The target was the ZrgA family zinc uptake protein from Maricaulis sp.

Target sequence: MTFTALTAIALVTAAQSAHVHGHAEMAIAVESDGRLQIELTSPAYDFYGFEHAPRNDEQRATTETADATLRQGATLFSLIDGNCTFDTADVSRDQDDAHDEHHHDGHDHEDGHDHEAHHDHHAEHHHEDGHDHEDHHEHHAEHEGHEAEETHGNVRVTYSGRCAAPARISGIATTLFSAFPQLERVDGVFLSEQRQLAFELTPSQERARLPR

Starting minibinder sequence: MTEEEKEKAALVERVAREVEELLEEHGATKEQRKMAKFLLRVIQRPGTSLASINRLFSSFKAAVQ

This is the structural model for those sequences.
Amino acid sequence: MTFTALTAIALVTAAQSAHVHGHAEMAIAVESDGRLQIELTSPAYDFYGFEHAPRNDEQRATTETADATLRQGATLFSLIDGNCTFDTADVSRDQDDAHDEHHHDGHDHEDGHDHEAHHDHHAEHHHEDGHDHEDHHEHHAEHEGHEAEETHGNVRVTYSGRCAAPARISGIATTLFSAFPQLERVDGVFLSEQRQLAFELTPSQERARLPR
Amino acid sequence: MTEEEKEKAALVERVAREVEELLEEHGATKEQRKMAKFLLRVIQRPGTSLASINRLFSSFKAAVQ
Repeated sequence: MTFTALTAIALVTAAQSAHVHGHAEMAIAVESDGRLQIELTSPAYDFYGFEHAPRNDEQRATTETADATLRQGATLFSLIDGNCTFDTADVSRDQDDAHDEHHHDGHDHEDGHDHEAHHDHHAEHHHEDGHDHEDHHEHHAEHEGHEAEETHGNVRVTYSGRCAAPARISGIATTLFSAFPQLERVDGVFLSEQRQLAFELTPSQERARLPR
Repeated sequence: MTEEEKEKAALVERVAREVEELLEEHGATKEQRKMAKFLLRVIQRPGTSLASINRLFSSFKAAVQ
């Protein structure tokens, strides 16, 4: 079925670059029948001003406003001369569950024979009770939240749409930097049936040419 | 699963293998690796036709070679 393809995707993505605040990545695919797909990925900080889950009503409202702005693909992007429209936008966070492996730190204070990947051996030591790491947080004081603030999550937005003149697309313009002042640059790639291009957008250059 | 869905799954699997081979053979740039990752996601989405998969892969392949 599709898990073979998922395996290949995982192998390709293993060579990805580091998480850098202010730096977003964008990918654009345009098919000859006009189908448009855009993927925007950035550290959550660049959209929300923080990377942790929202902790109060102000932070929840900030997240909701940012997500609503991110869903407005037609406002954020213009594929110049393509006569494009946007249909859907899906905002998701890259799961830190998939990042559990990056947090293993068992080497640093791993002890106990049972605990090979659990780093929650005592704050200086641990008990085991067995179960998954979830058992441990009742063991921690309720304010371990400071450590959780260190997780670095990404936000991915996937847009779909359609261009009436896909072959005529001559450039990409954005309002991202006005909408999200934390962004410093976007590194982009453009793929169509005839062109494969890299481009860069910055606050001082919000439009890039996509030459034929 | 319909016959068209089976054909698409097989094509996606073949493209994924060929993409990996191309990147290894040609010393792909960071941009080409990003484009490959994106290509593999695009071709798996519902609604991407077999013809589009072949044409997008041909375009990607020409750029890497």

Structures and outcomes alike were computed, with each edit judged by how a model rated the predicted interface and nothing measured in a laboratory.

## Step 1: T48N

T48N scored below the starting design, which remained the baseline. In the binder loop between helices 2 and 3, threonine had only grazed target E31, R35 and Q37, whereas asparagine hydrogen-bonded to target R35. The contacts did not explain the decline.

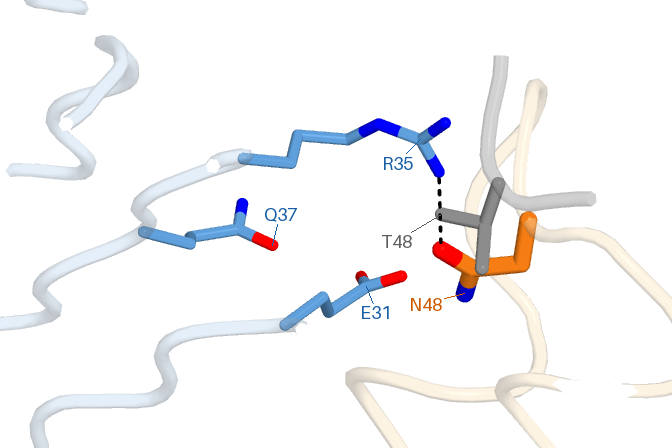
T48N beside target E31, R35 and Q37, with the old side chain in gray, the new one in orange and target residues in blue. The close-ups each come from a single predicted structure, whose polar contacts are dashed; the text counts only contacts that most of the models share.

## Step 2: K34M

K34M was predicted to be advantageous and entered the baseline. The lysine, on binder helix 2, had rested against target E25 and V189 and hydrogen-bonded to the D187 backbone. Methionine gave up that bond and lay against target E25, G188 and V189, while binder K30 and K37 gained salt bridges to target D187 and E25, respectively. A flexible nonpolar chain probably suited this strand surface, leaving the acidic groups to neighbouring lysines.

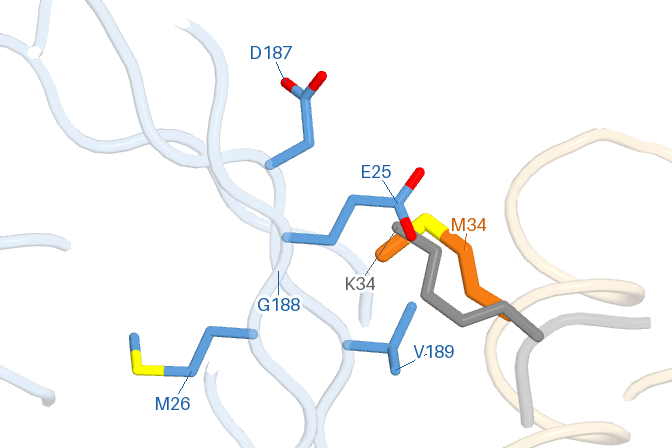
K34M with target E25, D187, G188 and V189.

## Step 3: M34W

M34W scored below the baseline, so methionine stayed. Tryptophan kept the methionine's partners and added target M26, A27 and D187, but binder K30 lost its salt bridge to target D187. The bulky ring may have cost more by disturbing that pairing than it gained in coverage.

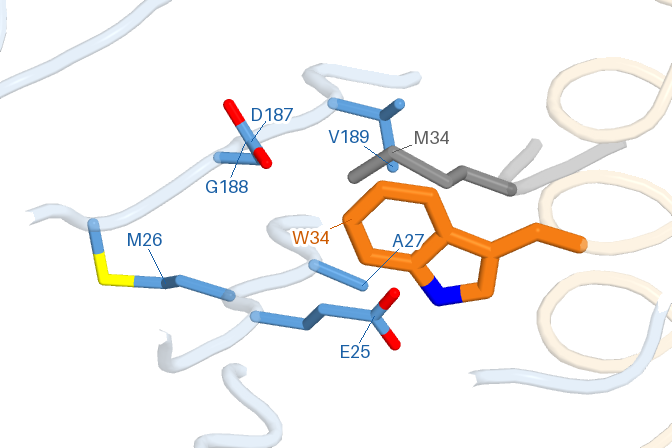
M34W with target E25 to A27 and D187 to V189.

## Step 4: Q44L

Q44L was predicted to be damaging and was dropped. At the end of binder helix 2, leucine settled against target I9, which glutamine had only brushed. However, binder K37 lost its contact with target T13 and its salt bridge to target E25, changes that may have outweighed the added hydrophobic contact.

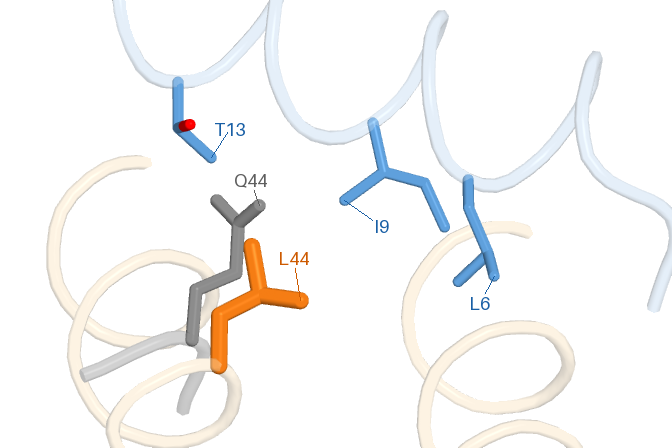
Q44L near target L6, I9 and T13.

## Step 5: S59Q

S59Q scored above the baseline and was carried forward with K34M. On binder helix 3, serine had touched target E193 and hydrogen-bonded to Q196 and the S192 backbone. Glutamine lost those bonds but extended along target E193, Q194 and Q196, and binder T48 gained a hydrogen bond to target E31. The longer polar chain plausibly fitted this target loop better.

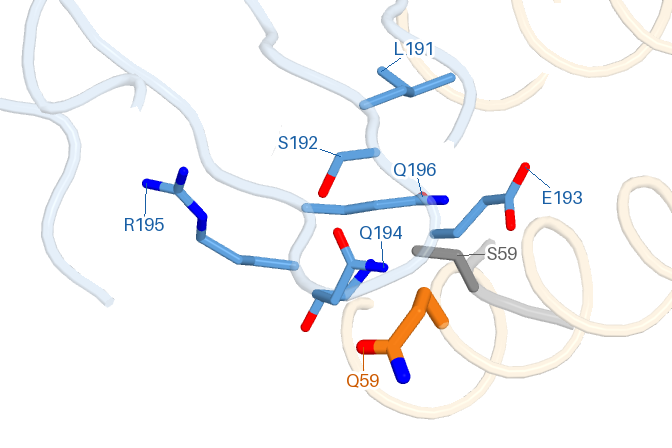
S59Q alongside target residues L191 to Q196.

## Step 6: R41Q

R41Q was predicted to be tolerated, with no clear gain, and the baseline kept arginine. On binder helix 2, R41 had formed a salt bridge with target E39 while lying near the positive target R156. Glutamine made only marginal contact with target Q37 and E39. Removing an attraction and a repulsion together may have left little net effect.

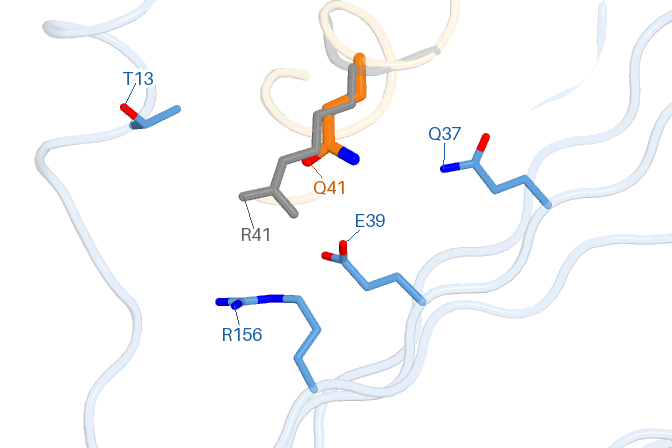
R41Q with target T13, Q37, E39 and R156.

## Step 7: R45Q

R45Q scored about level with the baseline and was not adopted. The binder's loop arginine had a salt bridge to target E31 and a hydrogen bond to target Q37, but also sat close to target R35. Glutamine only skimmed target R35 and Q37. Relief of charge repulsion possibly offset the lost bonds.

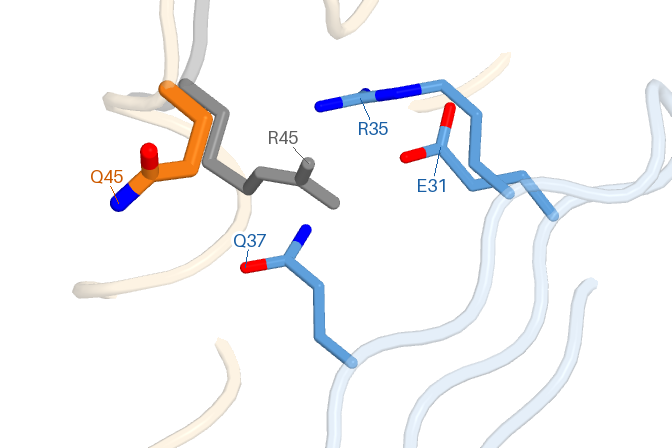
R45Q beside target E31, R35 and Q37.

## Step 8: M35Y

M35Y was predicted to be strongly damaging and was discarded. From binder helix 2, methionine had nestled among target V189, L191, Q196 and L197. Tyrosine retained only target L191, and the binder shifted on the target. The rigid ring and its hydroxyl probably could not fit a largely nonpolar site that a flexible chain had filled.

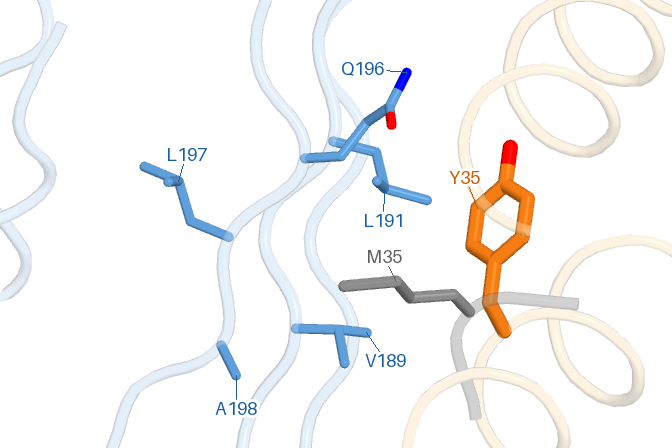
M35Y among target V189, L191, Q196, L197 and A198.

## Step 9: F60S

F60S scored far below the baseline, and phenylalanine was retained. F60, on binder helix 3, had made only glancing contact with target Q196, yet the serine variant could not be placed on the target with confidence. Direct contacts did not account for this. The ring may instead have supported the binder's own fold.

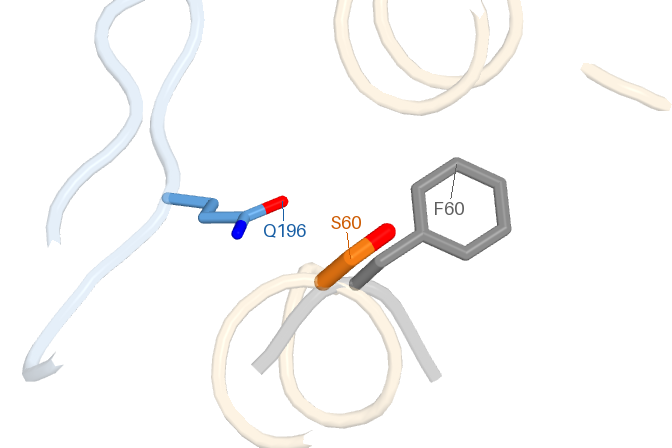
F60S near target Q196, with the variant laid onto the earlier design's pose.

## Step 10: A63F

A63F was predicted to be advantageous, making K34M+S59Q+A63F the baseline. Near the end of binder helix 3, alanine had scarcely reached target Q196, whereas phenylalanine lay against both Q196 and A198. Binder L39 and L56 also gained contact with target L191, although binder M35 lost target Q196 and L197. The ring likely helped by covering strand surface beyond alanine's reach.

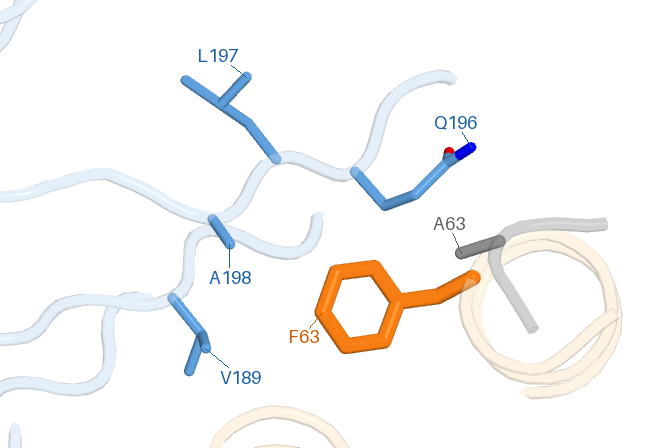
A63F with target V189, Q196, L197 and A198.

## Step 11: F63I

F63I scored far below the new baseline and was rejected. Isoleucine still met target Q196 but no longer reached A198, and the salt bridge to target E25 passed from binder K30 to K37. A shorter side chain, branched close to the backbone, seemed a poor substitute for the flat ring.

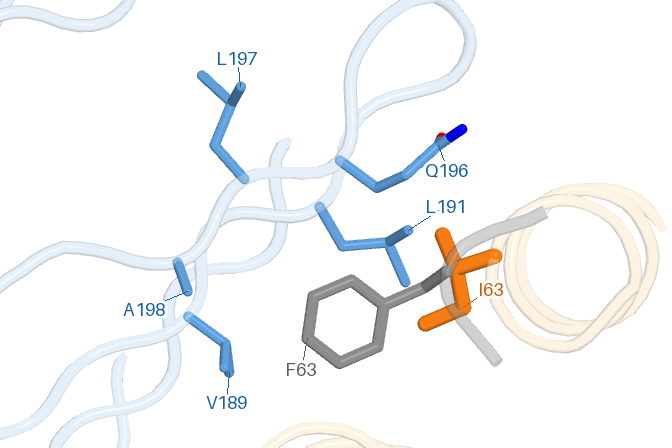
F63I with target V189, L191, Q196 and A198.

## Step 12: R33K

Predicted to be tolerated, R33K brought no clear change and was not kept. On binder helix 2, arginine had lightly touched target A15, and lysine found no consistent partner. This charge-preserving exchange probably lay too far toward the interface's edge to matter.

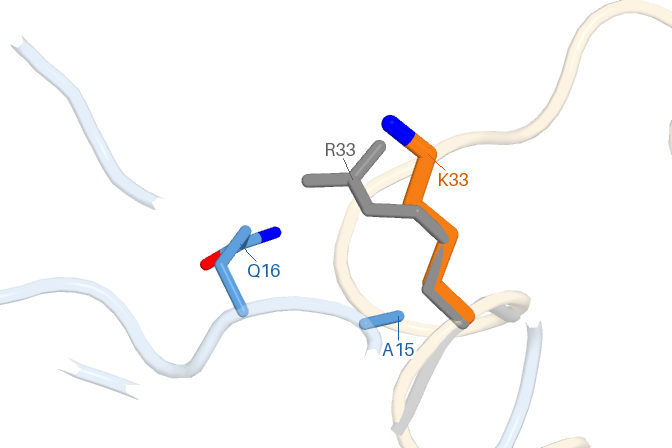
R33K near target A15 and Q16.

## Step 13: F63L

F63L was predicted to be damaging, and phenylalanine again stayed. Like isoleucine, leucine contacted target Q196 but missed A198, although its penalty was smaller, perhaps because leucine suits a helix better. Of the residues tried here, only phenylalanine spanned both target positions, which may explain its advantage.

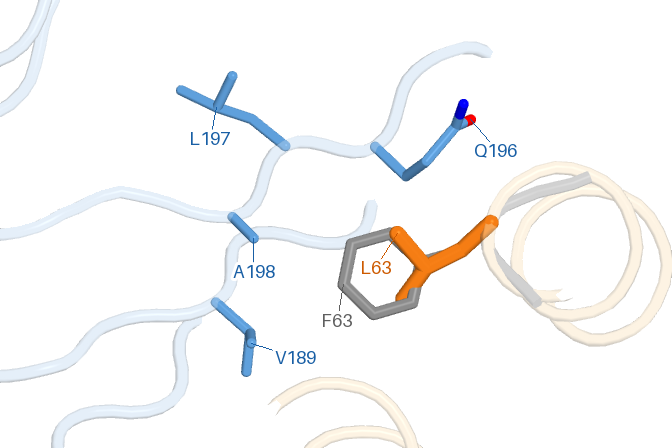
F63L with target V189, Q196, L197 and A198.

## Step 14: R17T

R17T scored about the same as the baseline, which was left unchanged. On binder helix 1, arginine had brushed T4 and A8 of the target's N-terminal helix, and threonine made similarly faint contact with target A5. Neither appeared to contribute much to the interface.

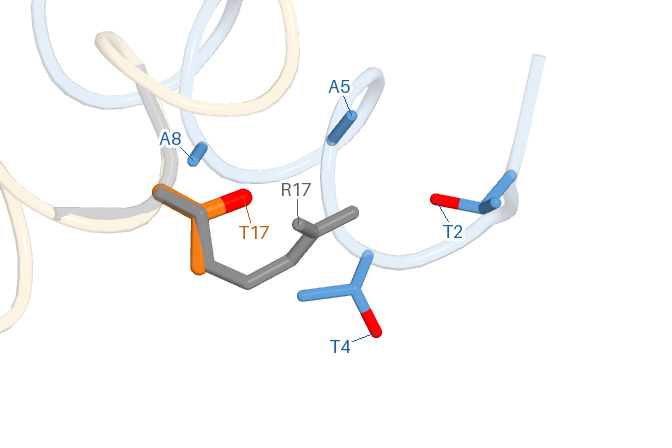
R17T facing target T2, T4, A5 and A8.

## Step 15: Q59V

Q59V was predicted to be severely damaging and was not carried forward. In this baseline, binder Q59 ran along target E193, Q194 and R195 and hydrogen-bonded to the R195 backbone. Valine instead contacted target L191, S192 and E193, and binder L39 lost its contact with target L191. Valine's short reach, lack of a hydrogen-bonding side chain and weak helix preference could all have contributed.

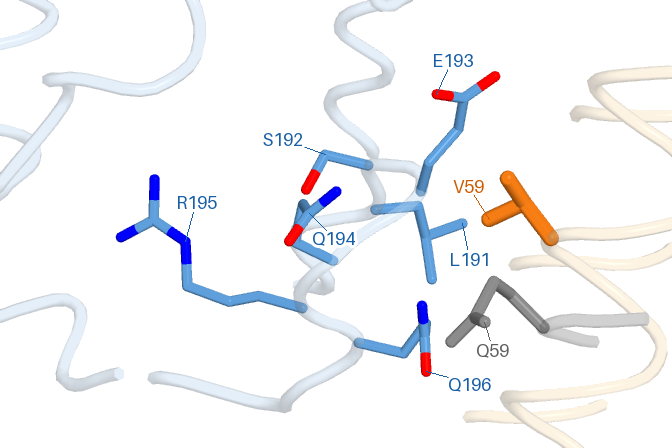
Q59V alongside target residues L191 to Q196.

## Step 16: F38P

F38P was predicted to be tolerated but did not displace the baseline. From binder helix 2, phenylalanine had covered target A27, I28, A29, Q37 and E39, while proline touched only target A27 and L191. Binder K37 replaced R41 in the salt bridge to target E39, and binder M35 regained target Q196 and L197. These adjustments may have compensated, but did not fully explain the result, since proline usually disrupts a helix.

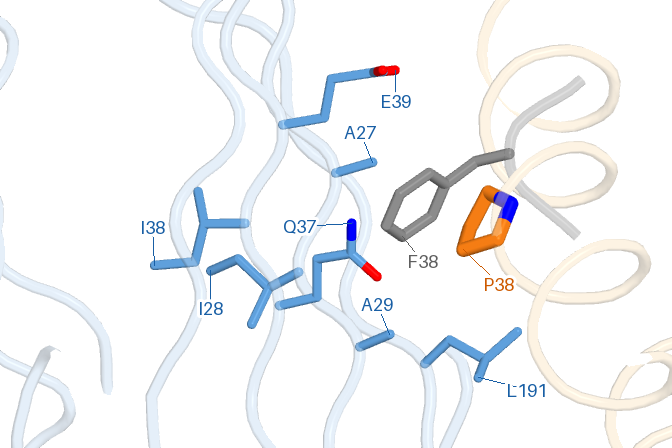
F38P with target A27 to A29, Q37 to E39 and L191.

## Step 17: R45S

R45S scored on a par with the baseline, so arginine remained in the binder loop. Serine kept a hydrogen bond to target Q37 but lost both the salt bridge to target E31 and the repulsion from target R35. Binder P46 also lost its backbone hydrogen bond to target R35. As with glutamine, the result suggested that arginine offered little net benefit here.

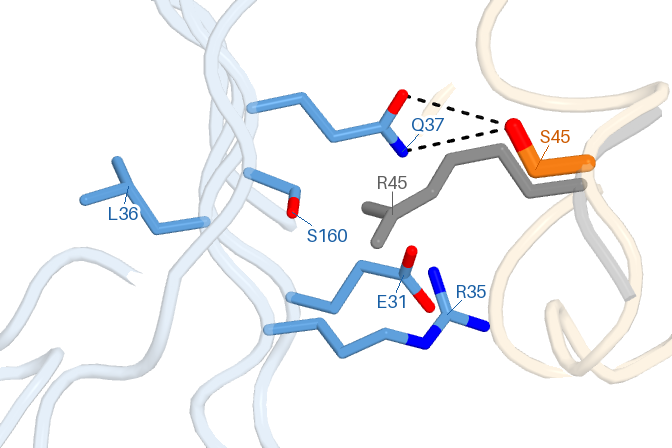
R45S with target E31, R35, L36 and Q37.

## Final design

The best design overall was K34M+S59Q+A63F, which scored far above the start and had a confidently predicted interface.

Final sequence: MTEEEKEKAALVERVAREVEELLEEHGATKEQRMMAKFLLRVIQRPGTSLASINRLFSQFKAFVQ

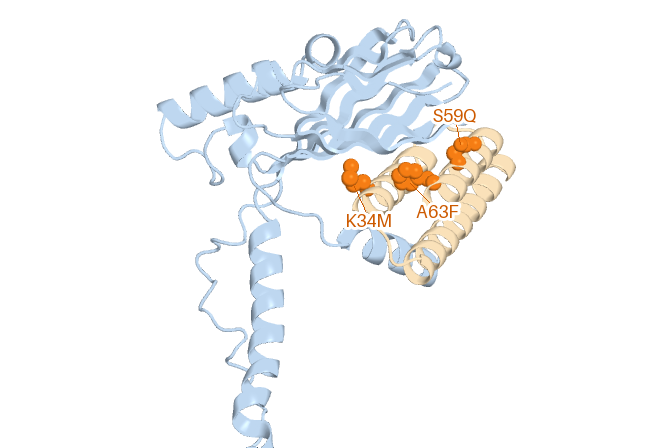
The whole final complex, with the target in pale blue, the binder in pale orange and the side chains changed by K34M+S59Q+A63F as orange spheres.

## What the predictions favored

The predictions favored a binder that laid well-fitted nonpolar side chains across the target strands bearing V189, L191, Q196 and A198. On the binder, this meant flexible methionines at 34 and 35 and an aromatic ring at 63. They also favored a long polar glutamine at binder position 59, beside the target's E193 and Q194 loop, and phenylalanine at binder position 60, possibly to support the fold.

Binder positions 17, 33, 38, 41 and 45 tolerated the replacements tried, although the result for proline at 38 was a weak basis for a general rule. The salt bridges of binder R41 and R45 appeared individually dispensable, perhaps because each lay beside a target arginine.

The binder residues most strongly disfavored were tyrosine at 35, valine at 59, serine at 60 and isoleucine at 63. Leucine at 63 also fell short. So did tryptophan at 34, leucine at 44 and asparagine at 48, each despite adding local contact, so extra contact alone was not a reliable guide to a better predicted interface.